# Redesigning a nanobody against TnpV protein

Target, TnpV protein from Bacillota (possibly one domain of it): MKQAVELNYKERDWIMYPDIQNSNSREADETPLGKYGQMALSYLKEYHPHRYTYLLMEGELLPTMHRVNEEAHNYLNTIMEQMLKNDPISDPSDTYRSYQHRMQLMATAEEITLAEIVYKPR

Starting nanobody, numbered sequentially along the chain: QVQLQESGGGLVQPGGSLRLSCAASGSTFGIRAMGWYRQVPGKERELVATILRNGGTTFADSARGRFTISRGNAKNTVYLQMNNLKPEDTAVYYCWSLINDGTIRETWGQGTQVTVSS

A model of the two together, with the target as the first chain:
């Protein structure tokens, strides 16, 4: 809950910035953001600071990052479903090879999801 | 609506090199990734390498360090450079693409034979 970025009031003398944990949604403030939501938050702060600040000032930063997390998981699952459907693991007696195959597909699907969903200006 | 056309397969000696090409045509704006699978008859397909729209790449462990993947200037052509080829690299190589044009789906080329003489 108190994992929000602390904004130094002195560094922004003319504008009071809200705490990241004081958004338009109490549920969003109290719910852990999730892997992809946290990655999107960090990305937005580092590479699109004007968008970050706009969403923060509107109380929409955490609610938006939660939506990104859900969208990312749905996209990843859909890609994995398609890739496994057309390239199924057919030898259950070779558990190491099956594990390696699934890991390769997952790595590809995750990189696509990061590029298409997570690392986007919001 | 995306068609993939492979070329560049053939016979090569162990230790040799080949460069496979794949040209995509049709409604290519929806392509999110392209890459290469390979298949030995009677065995499952193996994902070898991928390249994403943003240029990111992935490789199977068996290909890492020996193979590279790149795009052509027009961005609808993908190349697989295969170096230090071994007899176990003998397979049919298929160009592959992941497409999202409203529905996420895959498409495949017809395949090109790579034979590394033993």
């Amino acid at each position: 809950m108190k994992q929000a970025v602390e904004l130094n009031y002195k560094e922004r003398d003319w504008i009071m910035y809200p705490d990241i944990q004081n958004s338009n949604s109490r549920e969003a403030d109290e719910t852990p953001l999730g892997k992809y939501g946290q990655m999107a938050l960090s990305y937005l702060k580092e590479y699109h600071p004007h968008r970050y600040t706009y969403l923060l000032m509107e109380g929409e930063l955490l609610p938006t990052m939660h939506r990104v997390n859900e969208e990312a998981h749905n996209y990843l699952n859909t890609i994995m479903e398609q890739m496994l459907k057309n390239d199924p693991i057919s030898d259950p007696s070779d558990t190491y090879r099956s594990y390696q195959h699934r890991m390769q597909l997952m790595a590809t699907a995750e990189e696509i999801t990061l590029a298409e969903i997570v690392y986007k200006p919001r | 609506q995306v068609q993939l056309q492979e070329s560049g397969g053939g016979l090569v000696q162990p230790g040799g090199s080949l460069r496979l090409s794949c040209a995509a045509s049709g409604s290519t704006f929806g392509i999110r990734a392209m890459g290469w699978y390979r298949q030995v008859p009677g065995k499952e397909r193996e994902l070898v390498a991928t390249i994403l729209r943003n240029g990111g790449t992935t490789f199977a462990d068996s290909a890492r360090g020996r193979f590279t993947i790149s795009r052509g200037n027009a961005k609808n052509t993908v190349y697989l450079q295969m170096n230090n080829l071994k007899p176990e690299d003998t397979a049919v190589y298929y160009c592959w693409s992941l497409i999202n044009d409203g529905t996420i789906r895959e498409t495949w080329g017809q395949g090109t034979q790579v034979t590394v003489s033993s």

Nothing here was measured: both structures and outcomes came from a prediction model.

## 1. Binder Ala33 and Asn54

For alanine 33 to leucine with asparagine 54 to methionine, the model expected binding to fall sharply from the baseline, the best design so far. Ala33 in CDR1 had packed against target Ile112, while Asn54 in CDR2 had only grazed target Ala115. The variant had no reliable placement. Added bulk may have crowded that helix, though neither change was tested alone.

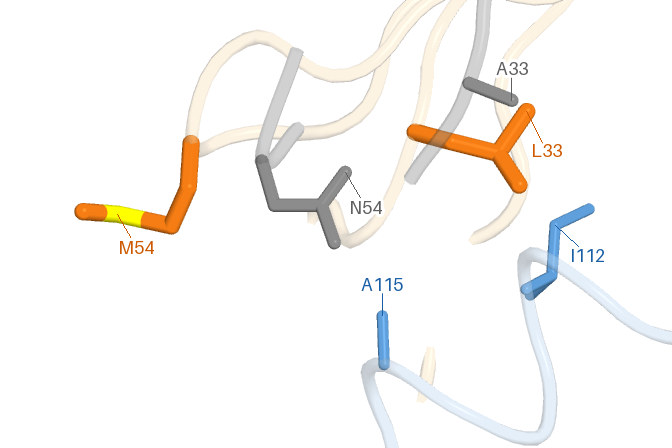
Alanine 33 to leucine and asparagine 54 to methionine near target Ile112 and Ala115, with old side chains gray, new ones orange and target residues blue. Throughout, dashed lines are the polar contacts of just the one model drawn; a bond that most other predictions lack is treated as absent in the text.

## 2. Binder Leu52 and Glu106

With leucine 52 to lysine and glutamate 106 to histidine, the complex was predicted to form far less readily. Leu52 in CDR2 had rested on target Glu111 and Ile112. Glu106 in CDR3 had packed on target Met83 and hydrogen-bonded to Asn86. Lysine might have paired with the nearby glutamate, but the model could not dock this variant confidently, and either change could have been responsible.

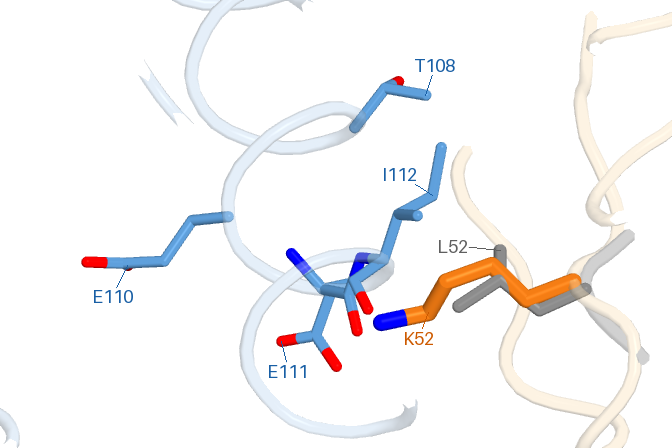
Leucine 52 to lysine, overlaid on the earlier pose, near target Thr108, Glu110, Glu111 and Ile112.

## 3. Binder Arg53 and Ile104

What arginine 53 to serine plus isoleucine 104 to threonine did, basically, was greatly reduce predicted binding. Arg53 in CDR2 had only brushed target Glu116, whereas Ile104 in CDR3 had lain against target Tyr75, Thr78 and Ile79. No dependable pose emerged. A smaller, more polar threonine plausibly suited that largely hydrophobic patch less well, but its effect was not isolated.

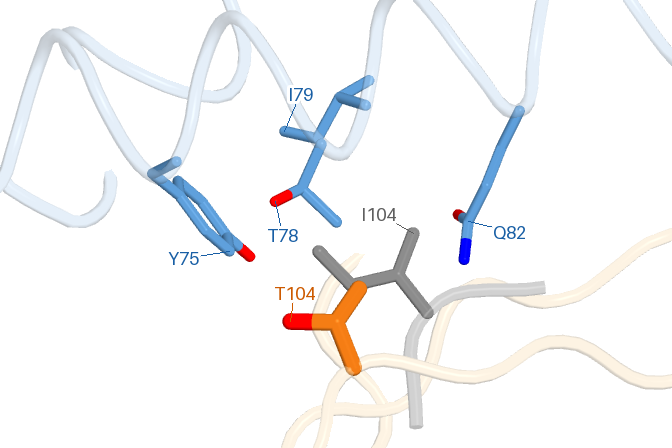
Isoleucine 104 to threonine beside target Tyr75, Thr78, Ile79 and Gln82.

## 4. Binder Leu52

The leucine 52 to tyrosine variant's predicted affinity decreased steeply. Where leucine had packed on target Glu111 and Ile112, tyrosine left the model without a convincing complex. This change came alone, and it suggested that the position had too little room for an aromatic ring.

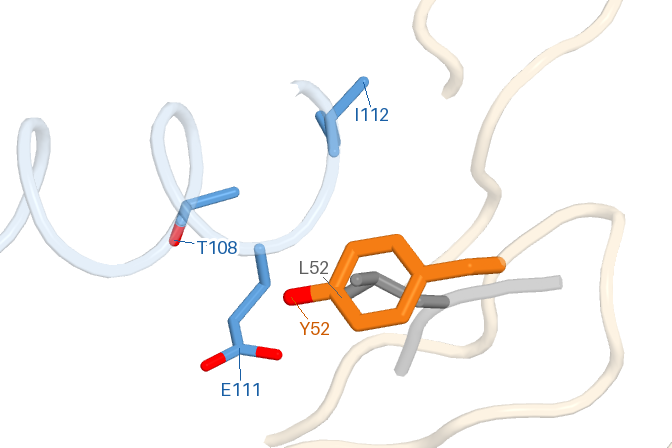
Leucine 52 to tyrosine near target Thr108, Glu111 and Ile112.

## 5. Binder Leu98

Leucine 98 to phenylalanine was favorable for predicted binding, and the variant became the baseline. This CDR3 position packed on target Ile79 and Ile112 both before and after, so the larger, flat ring probably filled the space between those hydrophobic side chains better. The gain came even though framework Glu44 lost its packing on target Ile89.

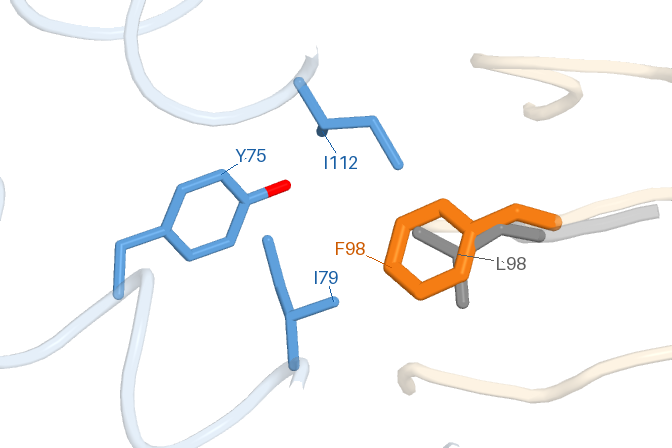
Leucine 98 to phenylalanine among target Tyr75, Ile79 and Ile112.

## 6. Binder Leu52 and Arg53

For leucine 52 to serine with arginine 53 to serine, the model expected binding to rise substantially, and both were carried forward. Ser52 kept leucine's contact with target Glu111 but gave up Ile112. Ser53 lightly touched target Ala115 and Glu116, where Arg53 had held no consistent contact in the baseline.

Elsewhere, binder Asn54, Thr58 and Trp96 gained packing on target Ala115, Ala107 and Thr108, respectively, while binder Ile104 left target Thr78. Smaller side chains may have let CDR2 settle closer to the helix. The credit belonged to the pair, since Ser53 had also appeared in the poorly placed variant 3.

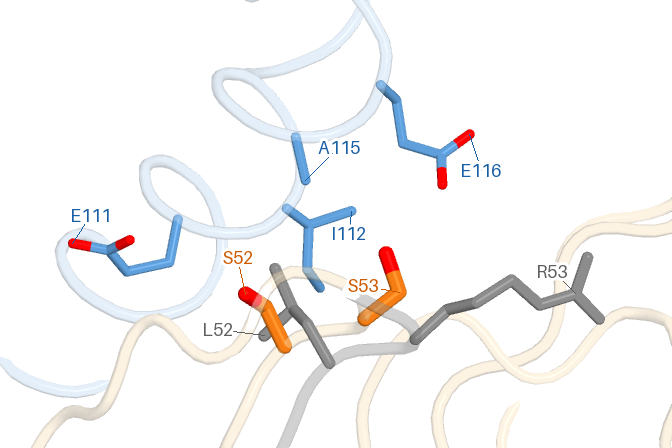
Leucine 52 and arginine 53, each to serine, near target Glu111, Ile112, Ala115 and Glu116.

## 7. Binder Ala33 and Glu106

With alanine 33 to methionine and glutamate 106 to leucine, the complex was expected to form much less readily. Met33 reached beyond target Ile112 to Glu111 and Ala115. Leu106 packed on target Met83 and Ile112 but could not make glutamate's hydrogen bonds to Gln82 and Asn86. The nanobody shifted, pulling its Thr50 and Ser52 off target Thr108 and Glu111. The new hydrophobic contacts apparently did not make up for those losses.

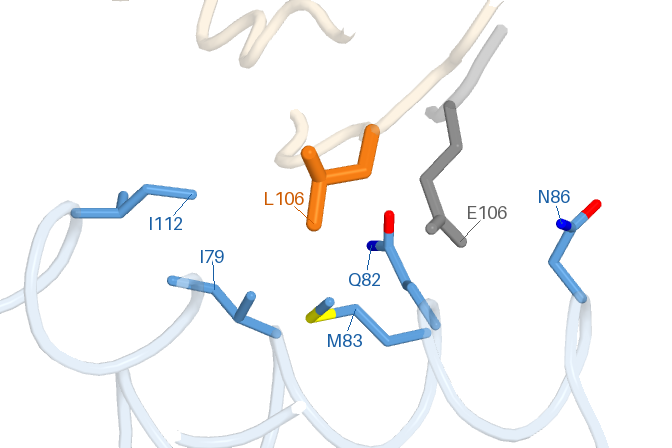
Glutamate 106 to leucine with target Ile79, Gln82, Met83, Asn86 and Ile112.

## 8. Binder Ser53 and Phe98

Serine 53 to threonine plus phenylalanine 98 to leucine reduced predicted binding. Thr53 turned a faint contact with target Glu116 into a hydrogen bond. Leu98 kept target Ile112 but traded Ile79 for Met83, and binder Glu106 lost its hydrogen bond to target Gln82. Given variant 5, removing the ring was the likelier cause.

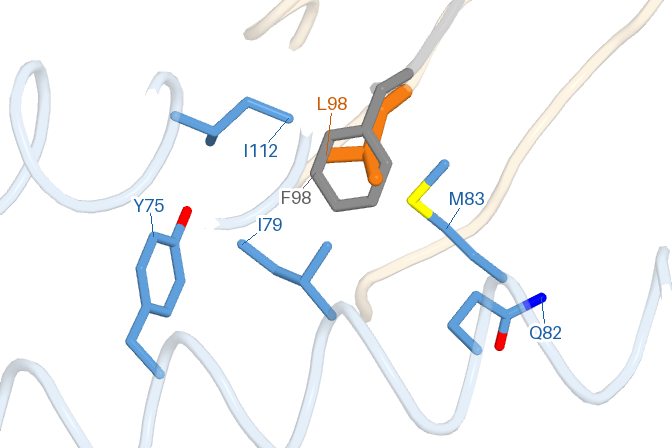
Phenylalanine 98 to leucine with target Tyr75, Ile79, Gln82, Met83 and Ile112.

## 9. Binder Thr58

The threonine 58 to isoleucine variant's computed affinity dropped a long way. Thr58 in CDR2 had packed on target Ala107 and hydrogen-bonded to Thr108. Isoleucine, also branched but lacking a hydroxyl, made no lasting contact. The pose moved, and binder Ser52 and Ile104 came away from target Glu111 and Gln82. The hydroxyl seemed to help hold the nanobody in register.

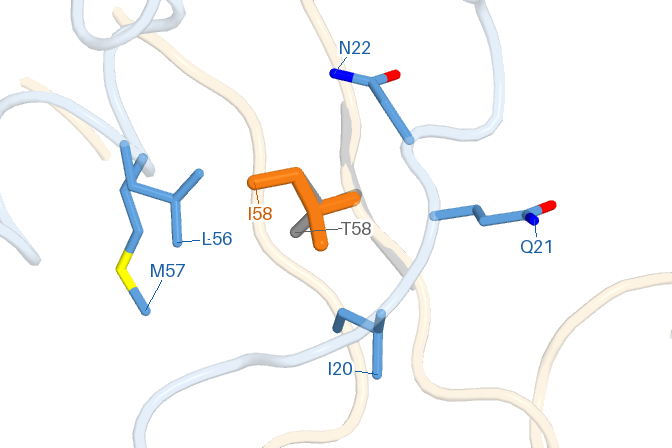
Threonine 58 to isoleucine, with the old binder overlaid on the new pose and target Ile20, Gln21, Asn22, Leu56 and Met57 drawn.

## 10. Binder Gly56

Glycine 56 to lysine was roughly neutral for predicted binding, so the baseline kept glycine. This CDR2 position went from skimming target Glu111 to packing against it. Despite the opposite charges, no salt bridge appeared, perhaps because a flexible lysine at the interface edge remained mostly in water.

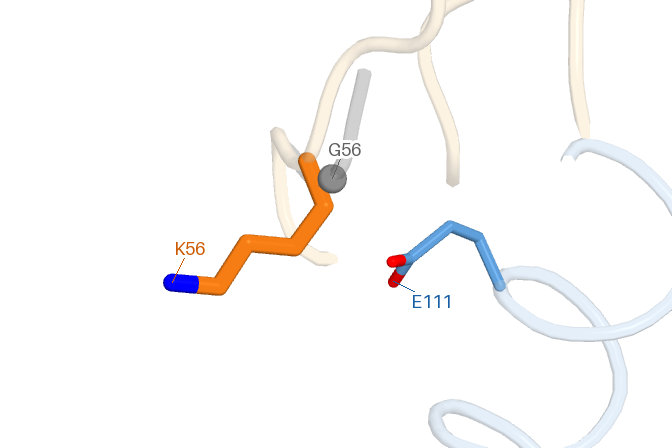
Glycine 56 to lysine beside target Glu111.

## 11. Binder Phe29 and Phe59

For phenylalanine 29 to serine with phenylalanine 59 to threonine, the model expected binding to rise, and both joined the baseline. Position 29 in CDR1 had no persistent target contact either way, and position 59 in CDR2 gained only a glancing one with target Gln104. The contacts did not explain the improvement.

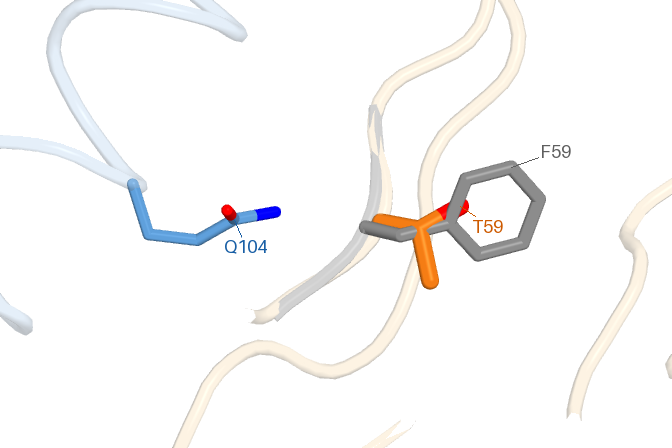
Phenylalanine 59 to threonine near target Gln104.

## 12. Binder Arg32 and Glu106

With arginine 32 to leucine and glutamate 106 to arginine, the complex was modelled as forming far less readily. Arg32 in CDR1 had made a salt bridge with target Glu116, and Glu106 had hydrogen-bonded to target Gln82 and Asn86. Glu106 had also sat near the like-charged target Asp87, so arginine might have relieved a repulsion. However, the variant found no trustworthy pose, possibly because both polar attachments were disturbed at once.

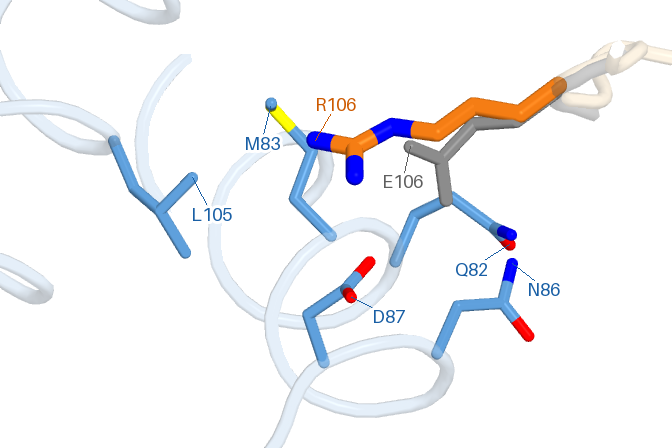
Glutamate 106 to arginine, overlaid on the earlier pose, near target Gln82, Met83, Asn86, Asp87 and Leu105.

## 13. Binder Thr50 and Phe98

Threonine 50 to asparagine plus phenylalanine 98 to methionine cut predicted binding severely. Thr50 in CDR2 had both packed on and hydrogen-bonded to target Thr108, while Phe98 had spanned target Ile79 and Ile112. The replacements stayed polar and hydrophobic, respectively, yet the model could not place the variant with confidence. Shape probably mattered at one or both positions.

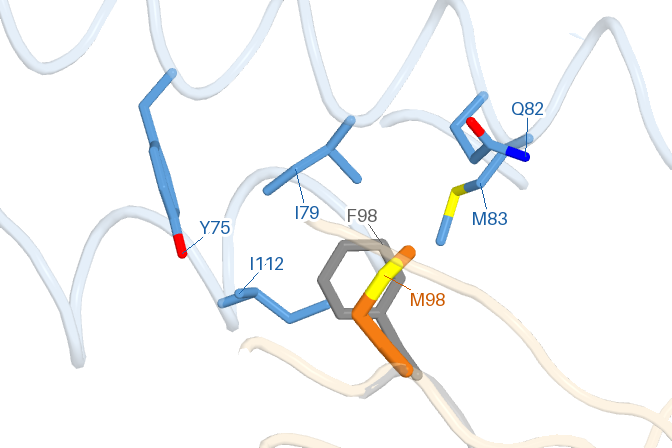
Phenylalanine 98 to methionine with target Tyr75, Ile79, Gln82, Met83 and Ile112.

## 14. Binder Phe98

The phenylalanine 98 to tyrosine variant's predicted affinity decreased sharply. The ring still packed on target Ile79 and Ile112. Binder Glu106 lost its hydrogen bond to target Gln82 and framework Arg45 its packing on target Asp87, though other contacts appeared. These rearrangements did not clearly account for so large a drop. Burying a hydroxyl in a hydrophobic site was a plausible cost.

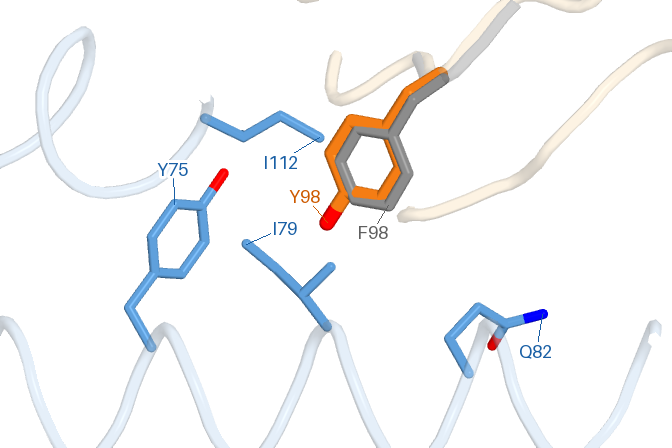
Phenylalanine 98 to tyrosine with target Tyr75, Ile79, Gln82 and Ile112.

## 15. Binder Asn54 and Phe98

Asparagine 54 to aspartate with phenylalanine 98 to isoleucine was strongly unfavorable for predicted binding. Asp54 still packed on target Ala115 but brought a negative charge to an acidic stretch of helix. Ile98 kept target Ile112 and lost Ile79, which binder Ile104 picked up. Binder Thr50 also lost its hydrogen bond to target Thr108. The charge, the missing ring or both could have hurt.

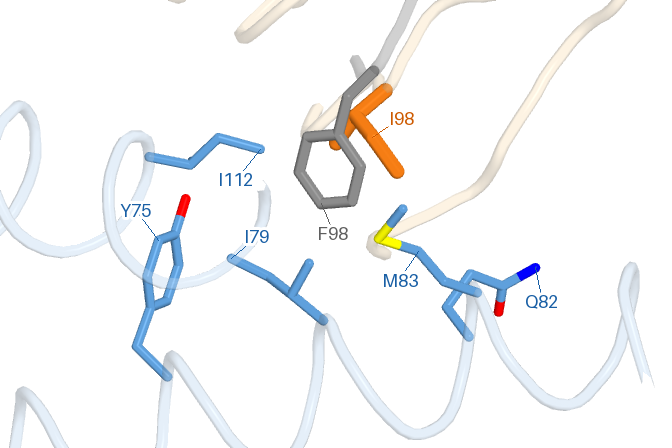
Phenylalanine 98 to isoleucine with target Tyr75, Ile79, Gln82, Met83 and Ile112.

## 16. Binder Arg32

For arginine 32 to glutamine, the model expected binding to hold about level, and the baseline kept arginine. Gln32 gave up the salt bridge with target Glu116 but still packed there, adding contact with target Ile112 and a hydrogen bond to Tyr75. The salt bridge therefore looked replaceable.

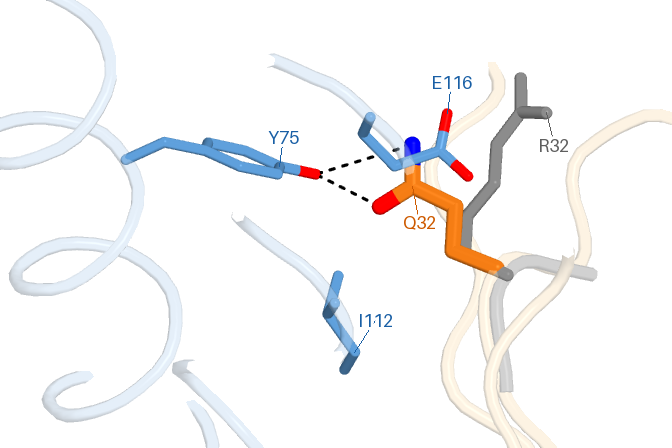
Arginine 32 to glutamine near target Tyr75, Ile112 and Glu116.

## What the predictions favored

The best design was variant 11, predicted to bind far better than the start through a confidently modelled interface. It carried Ser29, Ser52, Ser53, Thr59 and Phe98.

Final sequence: QVQLQESGGGLVQPGGSLRLSCAASGSTSGIRAMGWYRQVPGKERELVATISSNGGTTTADSARGRFTISRGNAKNTVYLQMNNLKPEDTAVYYCWSFINDGTIRETWGQGTQVTVSS

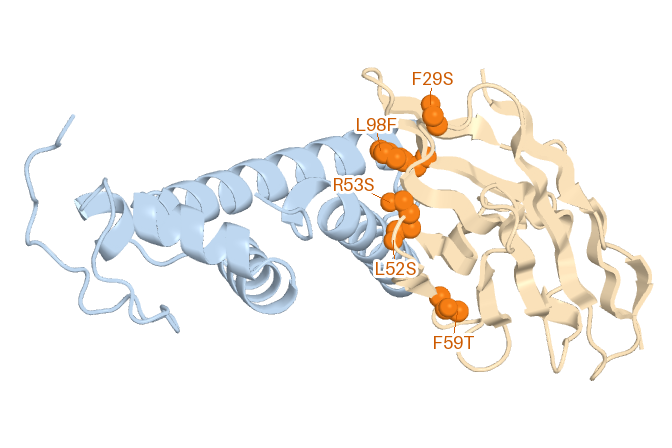
The final complex, with the target pale blue, the binder pale orange and side chains differing from the start as orange spheres.

The predictions favored a hydrophobic center on the target's helices, with binder Phe98 against target Ile79 and Ile112 and binder Trp96 against target Met83 and Thr108. Phenylalanine beat leucine and tyrosine in direct comparisons.

Around that center, they favored small CDR2 side chains: serines at 52 and 53 facing target Glu111 and Glu116, and threonines at 50 and 58 hydrogen-bonding to target Thr108. Binder Glu106 bonded to target Gln82 and Asn86, and framework Arg45 formed a salt bridge with target Asp87. Binder position 32 accepted arginine or glutamine, and 56 tolerated lysine.

The clearest things to avoid in the binder were tyrosine at 52 or 98 and isoleucine at 58. Enlarging Ala33 or replacing Thr50, Ile104 or Glu106 also went with weaker predicted binding, though those changes were only tried in pairs.